Substitutions in a minibinder directed at an Actinomadura sigma factor domain

The target was an Actinomadura protein containing an RNA polymerase sigma factor 70 region 4 type 2 domain, and the sequence used may represent only one domain of it. Its site was a largely helical surface on which nonpolar side chains were flanked by charged residues and loops.

Target sequence: MGKHTGSLAPGLPGERARPAVVARAFQTLPSAHREILTETVFRDRSVNEAAATLGVPVDVVKVRVYHALRALNTALSAPHPMM

Starting minibinder, 79 residues: SLLDLLEQLLDIFPVPERVKREFRRLLARLRAEGASPAEVRRRFRESAEERRRQGDPEAQAFWDRVLDIADAVRRAAAA

Computed backbone of the complex, before any changes:
């Protein structure tokens, strides 16, 4: 597929993950991680609002977001066939 | 919120304080403007391109990973 032309050239999105990789990375997360990111990011809820919705302390929401983001970052960094 | 996610990424990645300050400055501006998630994504893409032009590889790498994470959440949650 001649995909590699200029992938790292200046001014191009050379280091950005491809849409399919991005979607797959999120889908590989455990459902709890997907849920906390959906509530806080996609639905644009504050940490306080997410805490109220989930019935947990704010500190618990922060810890869950932290772990969900680490898991997502790992999934984006994992070896992919597209590389 | 998307801005809360972006701020949390500063705790995850070991980036120089210079990069953290620039990232926080952009976050503070967007919070003050009441930017929508779509506007935030657009502004971060523009900022990432600016970092690329400035030749700041540490900031560029961080901004690019931030955008990948934000895109992952948006795309999967929309499905």
């Amino acid at each position: 597929m001649g995909k590699h032309t200029g992938s790292l050239a200046p001014g191009l999105p050379g280091e950005r993950a491809r849409p399919a990789v991005v979607a797959r990375a999120f889908q590989t997360l455990p459902s709890a991680h997907r849920e906390i990111l959906t509530e806080t990011v996609f639905r644009d809820r504050s940490v306080n609002e997410a805490a109220a919705t989930l019935g947990v302390p704010v500190d618990v929401v922060k810890v869950r977001v932290y772990h969900a983001l680490r898991a997502l970052n790992t999934a984006l960094s994992a070896p992919h066939p597209m590389m | 919120s998307l801005l809360d996610l972006l701020e949390q990424l500063l705790d995850i990645f070991p980036v120089p304080e210079r990069v953290k300050r620039e990232f926080r400055r952009l976050l503070a501006r967007l919070r003050a403007e009441g930017a929508s998630p779509a506007e935030v994504r657009r502004r971060f893409r523009e900022s990432a391109e600016e970092r690329r032009r400035q030749g700041d590889p540490e900031a560029q790498a961080f901004w690019d990973r931030v955008l990948d994470i934000a895109d992952a959440v948006r795309r999967a949650a929309a499905a």

The starting binder met the target mainly through helices 1 and 4. Helix 1 lay against target Val41, Tyr66, Leu69 and Arg70, while helix 4 ran from target Arg16 past Phe26 to Phe42. Each step was made on, and compared with, the best design so far, called the baseline. All structures and changes in binding were predicted computationally, and none was confirmed by measurement.

1. Introduced into the binder, Val40Arg + Ala70Lys + Ala72Gly gave a greatly improved predicted affinity, and the variant became the baseline. In helix 4, Ala72 had rested on target Val22 and Leu72, whereas Gly72 only grazed target Pro19, Val22 and Ala23. Lys70 brushed target Val41, and position 40 in helix 3 had no stable contact before or after. The binder shifted, and its Arg41 gained a salt bridge to target Asp44. Removing a methyl group may have let helix 4 settle differently, although this step did not separate the three substitutions.

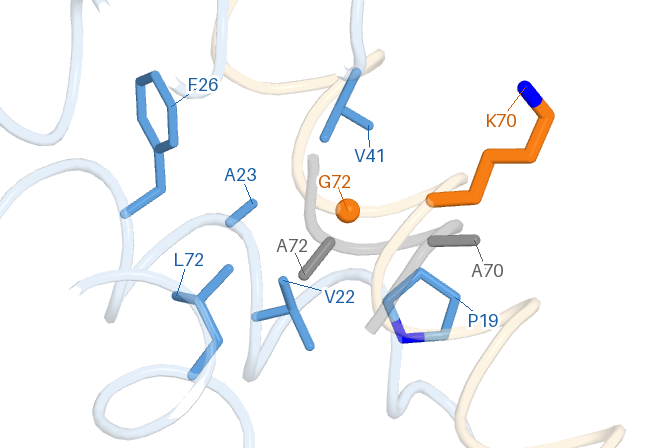
Ala72Gly and Ala70Lys, with old side chains in gray, new ones in orange, and target residues including Pro19, Val22, Ala23 and Val41 in blue. Throughout, dashed lines are the polar contacts of just the one model drawn; some don't hold up in repeat predictions, and the text doesn't count them.

2. The binder was modified through Arg74Glu, and its computed affinity held steady, so the baseline was retained. Arg74 in helix 4 had lain against target Phe42 and hydrogen-bonded to its backbone. Glutamate kept the packing without the bond, suggesting that neither that bond nor the positive charge contributed much.

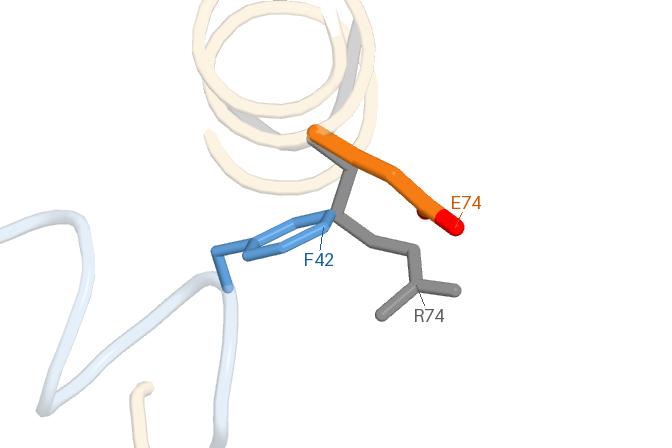
Arg74Glu beside target Phe42.

3. The Leu6Ala + Leu9Met + Asp68Pro variant was predicted to bind far less tightly than the baseline and was set aside. In helix 1, position 6 lost a light contact with target Leu69, and position 9 exchanged packing against target Tyr66 for a glancing contact with Asn73. In helix 4, Asp68 had met target Arg18 and Leu76, whereas Pro68 met target Ala17. Proline lacks the amide hydrogen needed within a helix and may have distorted this one, but the helix 1 changes could also have been responsible.

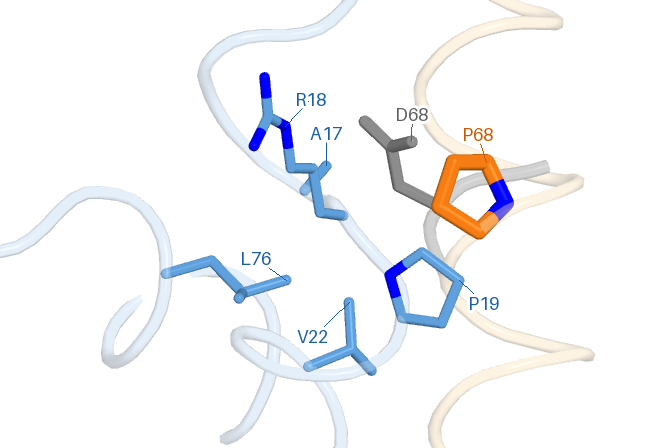
Asp68Pro with target Ala17, Arg18, Pro19, Val22 and Leu76.

4. In silico, Ala77Val raised affinity for the target, and it was carried forward. Near the end of helix 4, alanine had reached only target Phe42, while valine engaged target Phe26, Thr38 and Phe42 together. The branched side chain probably filled this largely nonpolar patch more completely. Elsewhere, binder Leu2 gained backbone hydrogen bonds with target Thr40 and Asp44, and binder Asp68 lost its packing against target Arg18 and Leu76.

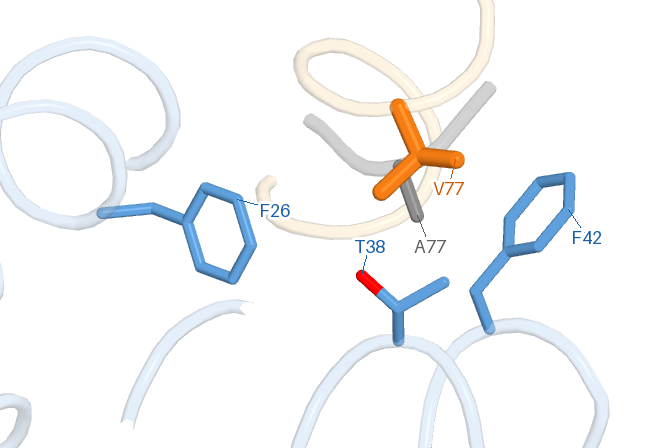
Ala77Val among target Phe26, Thr38 and Phe42.

5. Arg65Phe + Leu67Met + Ile69Trp made modelled binding much worse and was not kept. In helix 4, Arg65 had hydrogen-bonded to target Asn73 and Ser77, Leu67 had contacted target Arg16, and Ile69 had sat against target Leu72. The variant could not be placed reliably on the target, so its contacts were unknown. Lost hydrogen bonds and crowding by aromatic rings were both plausible causes.

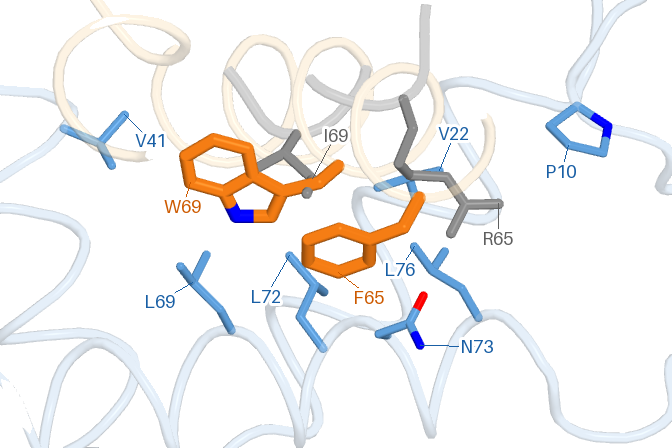
Ile69Trp and Arg65Phe with target residues including Leu69, Leu72, Asn73 and Leu76.

6. Introduced into the binder, Leu5Pro gave an improved predicted affinity and entered the baseline. Pro5, near the start of helix 1, kept the leucine's contacts with target Thr40, Val47 and Val65 and added Ser46. The pose shifted: binder Leu3 formed a backbone-to-backbone hydrogen bond with target Val47, while similar bonds from binder Ser1 and Leu2 disappeared. Binder Gln8 also bonded to the backbone of target Lys62 and leaned on Tyr66. Proline is often well accommodated in the first turn of a helix, and its rigidity may have favored this arrangement.

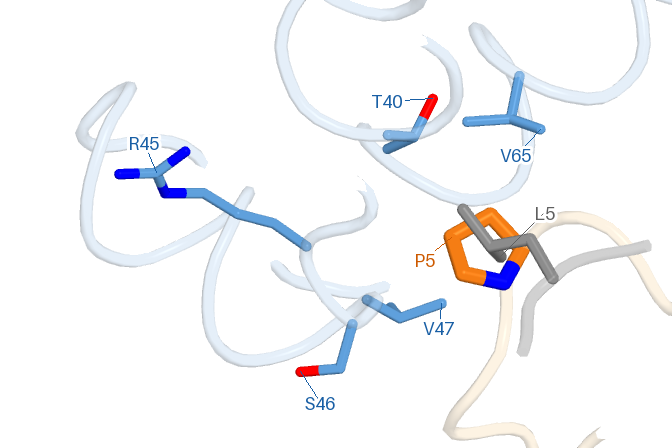
Leu5Pro with target Thr40, Arg45, Ser46, Val47 and Val65.

7. The binder was modified through Arg52Lys + Gly72Ala + Val77Ala, and its computed affinity fell, leaving the baseline unchanged. Ala77 kept target Phe42 but lost Phe26 and Thr38, and Ala72 again pressed against target Val22 and Leu72. In helix 3, Lys52 skimmed target Gly14 and Arg16, where arginine had made no stable contact. Either return to alanine could have been costly, but this step alone could not apportion the loss.

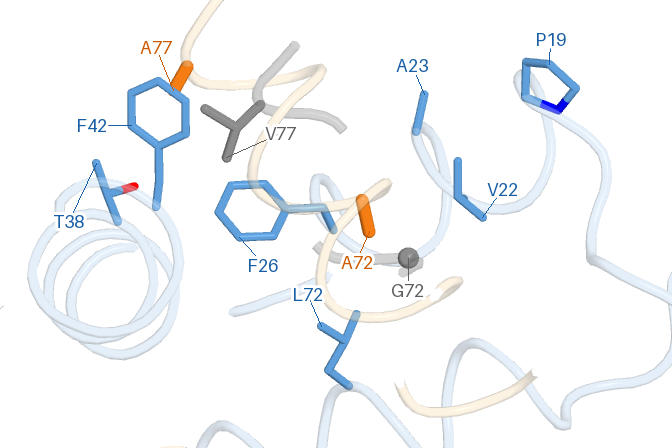
Gly72Ala and Val77Ala with target residues including Val22, Phe26, Thr38, Phe42 and Leu72.

8. The Gly72Ala variant was predicted to bind less tightly than the baseline, so glycine stayed. Alanine replaced the glycine's light contacts with firmer packing against target Val22 and Leu72, but binder Pro37 parted from target Arg43 and binder Asp68 no longer packed against target Arg18. With the substitution isolated, it appeared that even a methyl group here altered the seating of the binder. More contact at one position did not mean a better interface overall.

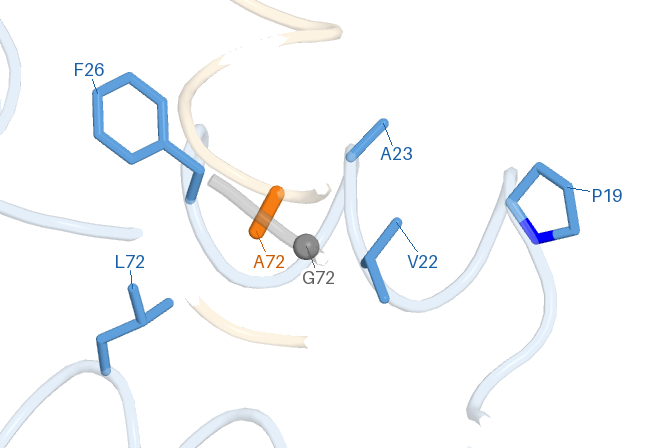
Gly72Ala facing target Pro19, Val22, Ala23, Phe26 and Leu72.

9. In silico, Arg74Pro lowered affinity for the target and was not adopted. Proline lay against target Phe42, as arginine had, although packing against target Arg18 and Arg43 was lost elsewhere. Because glutamate had been tolerated here, strain in the backbone of helix 4 was a likelier cause than removal of the positive charge.

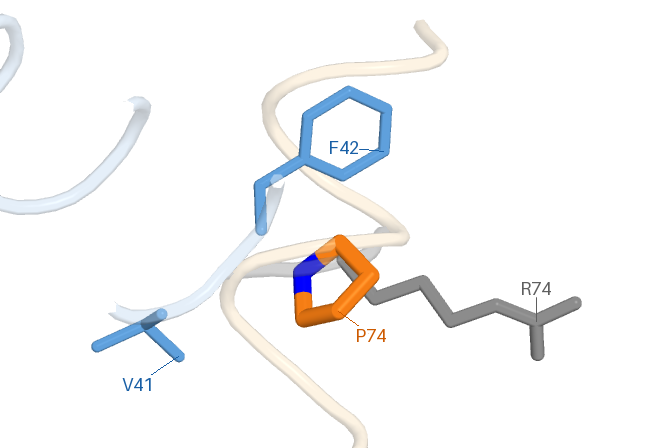
Arg74Pro near target Val41 and Phe42, with the old binder superimposed on the new pose.

10. Asp71His made modelled binding much worse, and aspartate was retained. Both side chains, in helix 4, rested on target Pro19, so the local contacts did not explain the size of the effect. Elsewhere, binder Lys70 lost its hydrogen bond to the backbone of target Val41, and binder Arg65 left target Leu76. A small acidic residue may have suited this arginine-bearing stretch of the target, whose Arg16 had paired with binder Asp71 in the starting design.

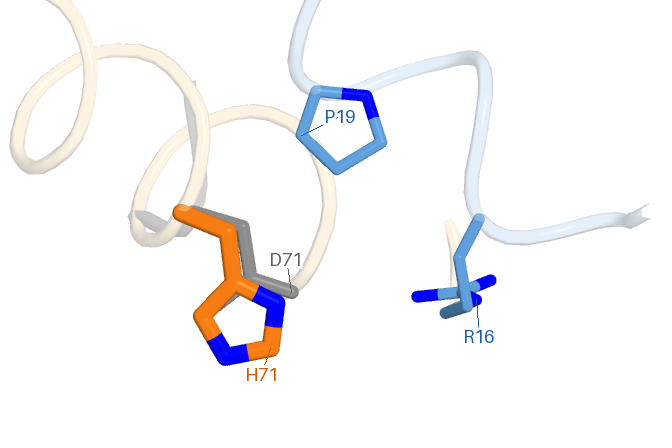
Asp71His beside target Arg16 and Pro19.

11. Introduced into the binder, Arg52Ile gave a severely compromised predicted affinity and was discarded. Neither residue at this helix 3 position made a stable contact with the target. Changes appeared at a distance, including loss of the hydrogen bonds from binder Leu3 to target Val47 and from binder Arg31 to target Asp44. A nonpolar, beta-branched residue might have disturbed the binder's own fold, but the contacts established no mechanism.

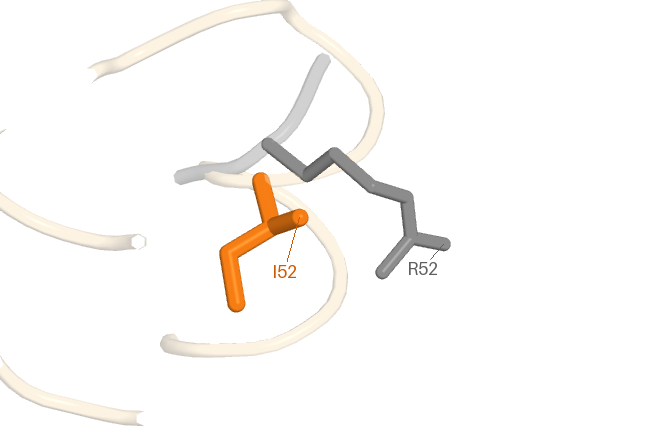
Arg52Ile, with the old binder superimposed on the new pose and no target residue close enough to be drawn.

12. The binder was modified through Arg31Pro + Arg40Ser + Arg65Gln, and its computed affinity fell sharply, so all three arginines stayed. In the baseline, Arg31 in helix 2 had bonded to the backbone of target Asp44 and touched Ser46, while Arg40 had by then formed a salt bridge with the same aspartate. Neither replacement held a stable contact. Gln65 lost the arginine's hydrogen bond to target Asn73 and only grazed Leu76. The combined loss of polar contacts probably mattered, as might a proline within helix 2, but no single cause was isolated.

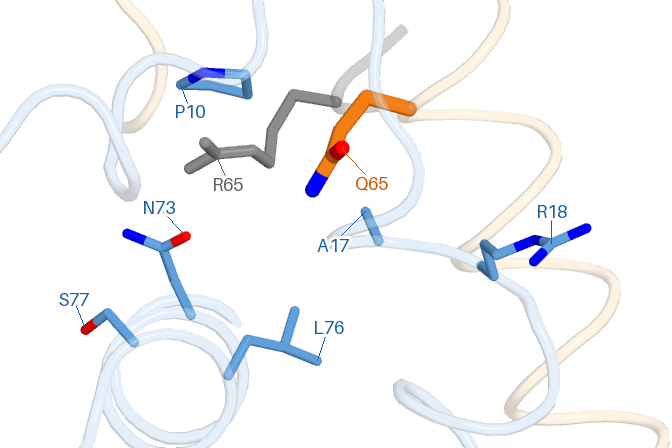
Arg65Gln with target residues including Arg18, Asn73, Leu76 and Ser77.

13. The Arg75Glu variant was predicted to bind about as tightly as the baseline and did not replace it. Arg75 in helix 4 had formed a salt bridge with target Glu15 and lain against Ala20 and Ala23, of which glutamate kept only the Ala23 contact. Tolerance of the charge reversal suggested that this ion pair with a target loop was worth little, as is common for salt bridges exposed to water.

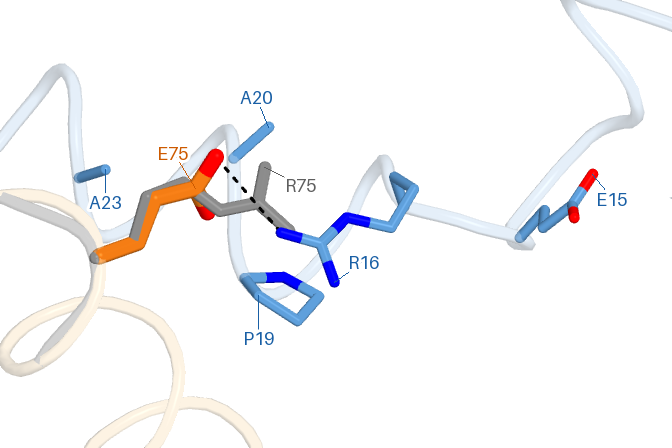
Arg75Glu with target Glu15, Arg16, Pro19, Ala20 and Ala23.

14. In silico, Leu6Asn greatly lowered affinity for the target, and leucine was kept. Leu6 in helix 1 had only brushed target Val41, and asparagine made similarly slight contact with target Asp44. Binder Gln8 lost its packing against target Tyr66, and binder Arg31 its bond to target Asp44. The leucine may have served mainly in the nonpolar packing that positioned helix 1, an inference also compatible with step 3, which included Leu6Ala.

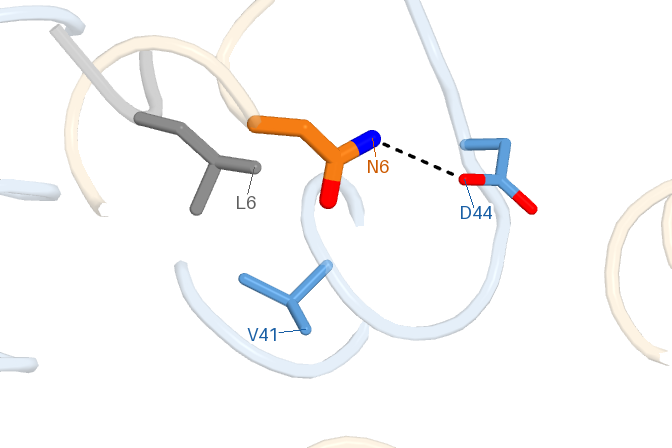
Leu6Asn near target Val41 and Asp44.

15. Lys70Asn made modelled binding worse and was not carried forward. From helix 4, Lys70 had lain along target Val41, hydrogen-bonded to its backbone and formed a salt bridge with target Asp44. Asparagine retained only a marginal contact with that valine. It was probably too short to span these partners, and it had no charge to offer the aspartate.

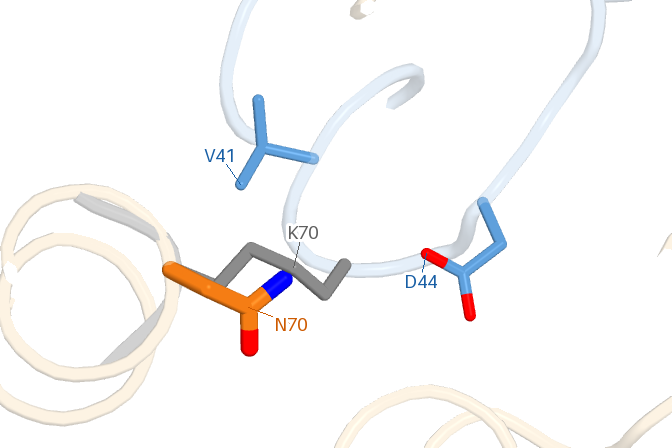
Lys70Asn with target Val41 and Asp44.

16. Introduced into the binder, Arg74Gln left predicted affinity about the same, and the baseline stood. Glutamine rested against target Phe42 just as arginine had. Together with steps 2 and 9, this suggested that the position accepted positive, negative or neutral side chains, provided that they suited a helix.

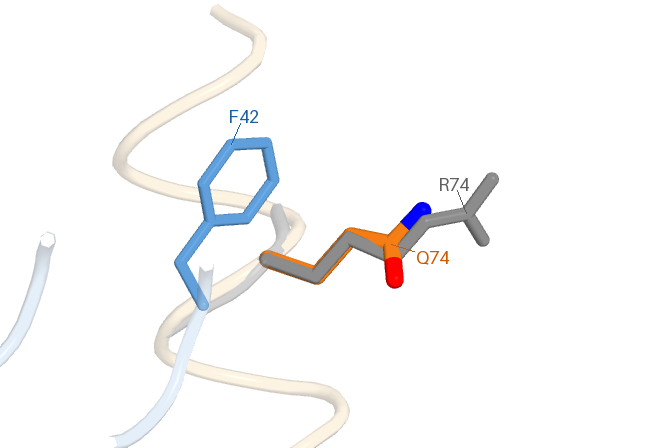
Arg74Gln beside target Phe42.

The best design overall was that of step 6, which carried Leu5Pro + Val40Arg + Ala70Lys + Ala72Gly + Ala77Val. It was predicted to bind far better than the starting design, and its interface was modelled with confidence.

Final sequence: SLLDPLEQLLDIFPVPERVKREFRRLLARLRAEGASPAERRRRFRESAEERRRQGDPEAQAFWDRVLDIKDGVRRAVAA

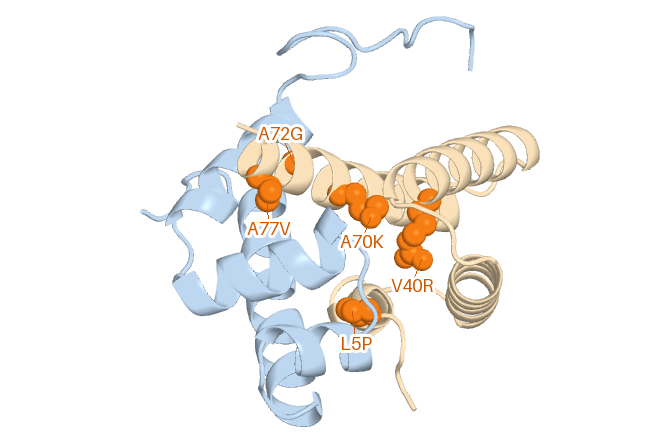
The whole final complex, with the target in pale blue, the binder in pale orange and the side chains that differ from the start as orange spheres.

Overall, the predictions favored a binder whose helix 4 carried glycine at position 72, opposite target Pro19, Val22 and Ala23, and valine at 77, against target Phe26, Thr38 and Phe42. Binder Val73 and Ala76 extended this nonpolar face, and Leu9 and Ile12 covered target Leu69, although none of these was varied. In helix 1, proline was preferred at position 5 and leucine at 6. Long basic side chains were favored around target Asp44, most clearly binder Lys70. Support for binder Arg31 and Arg40 there, and for Arg65 near target Asn73, came only from combined substitutions. Binder Asp71 and Arg52 were preferred to histidine and isoleucine, respectively, whereas charge mattered little at positions 74 and 75. The predictions argued against enlarging position 72, shortening and neutralizing 70, making 6 polar or placing proline within helix 4, and less certainly against aromatic bulk at 65 and 69.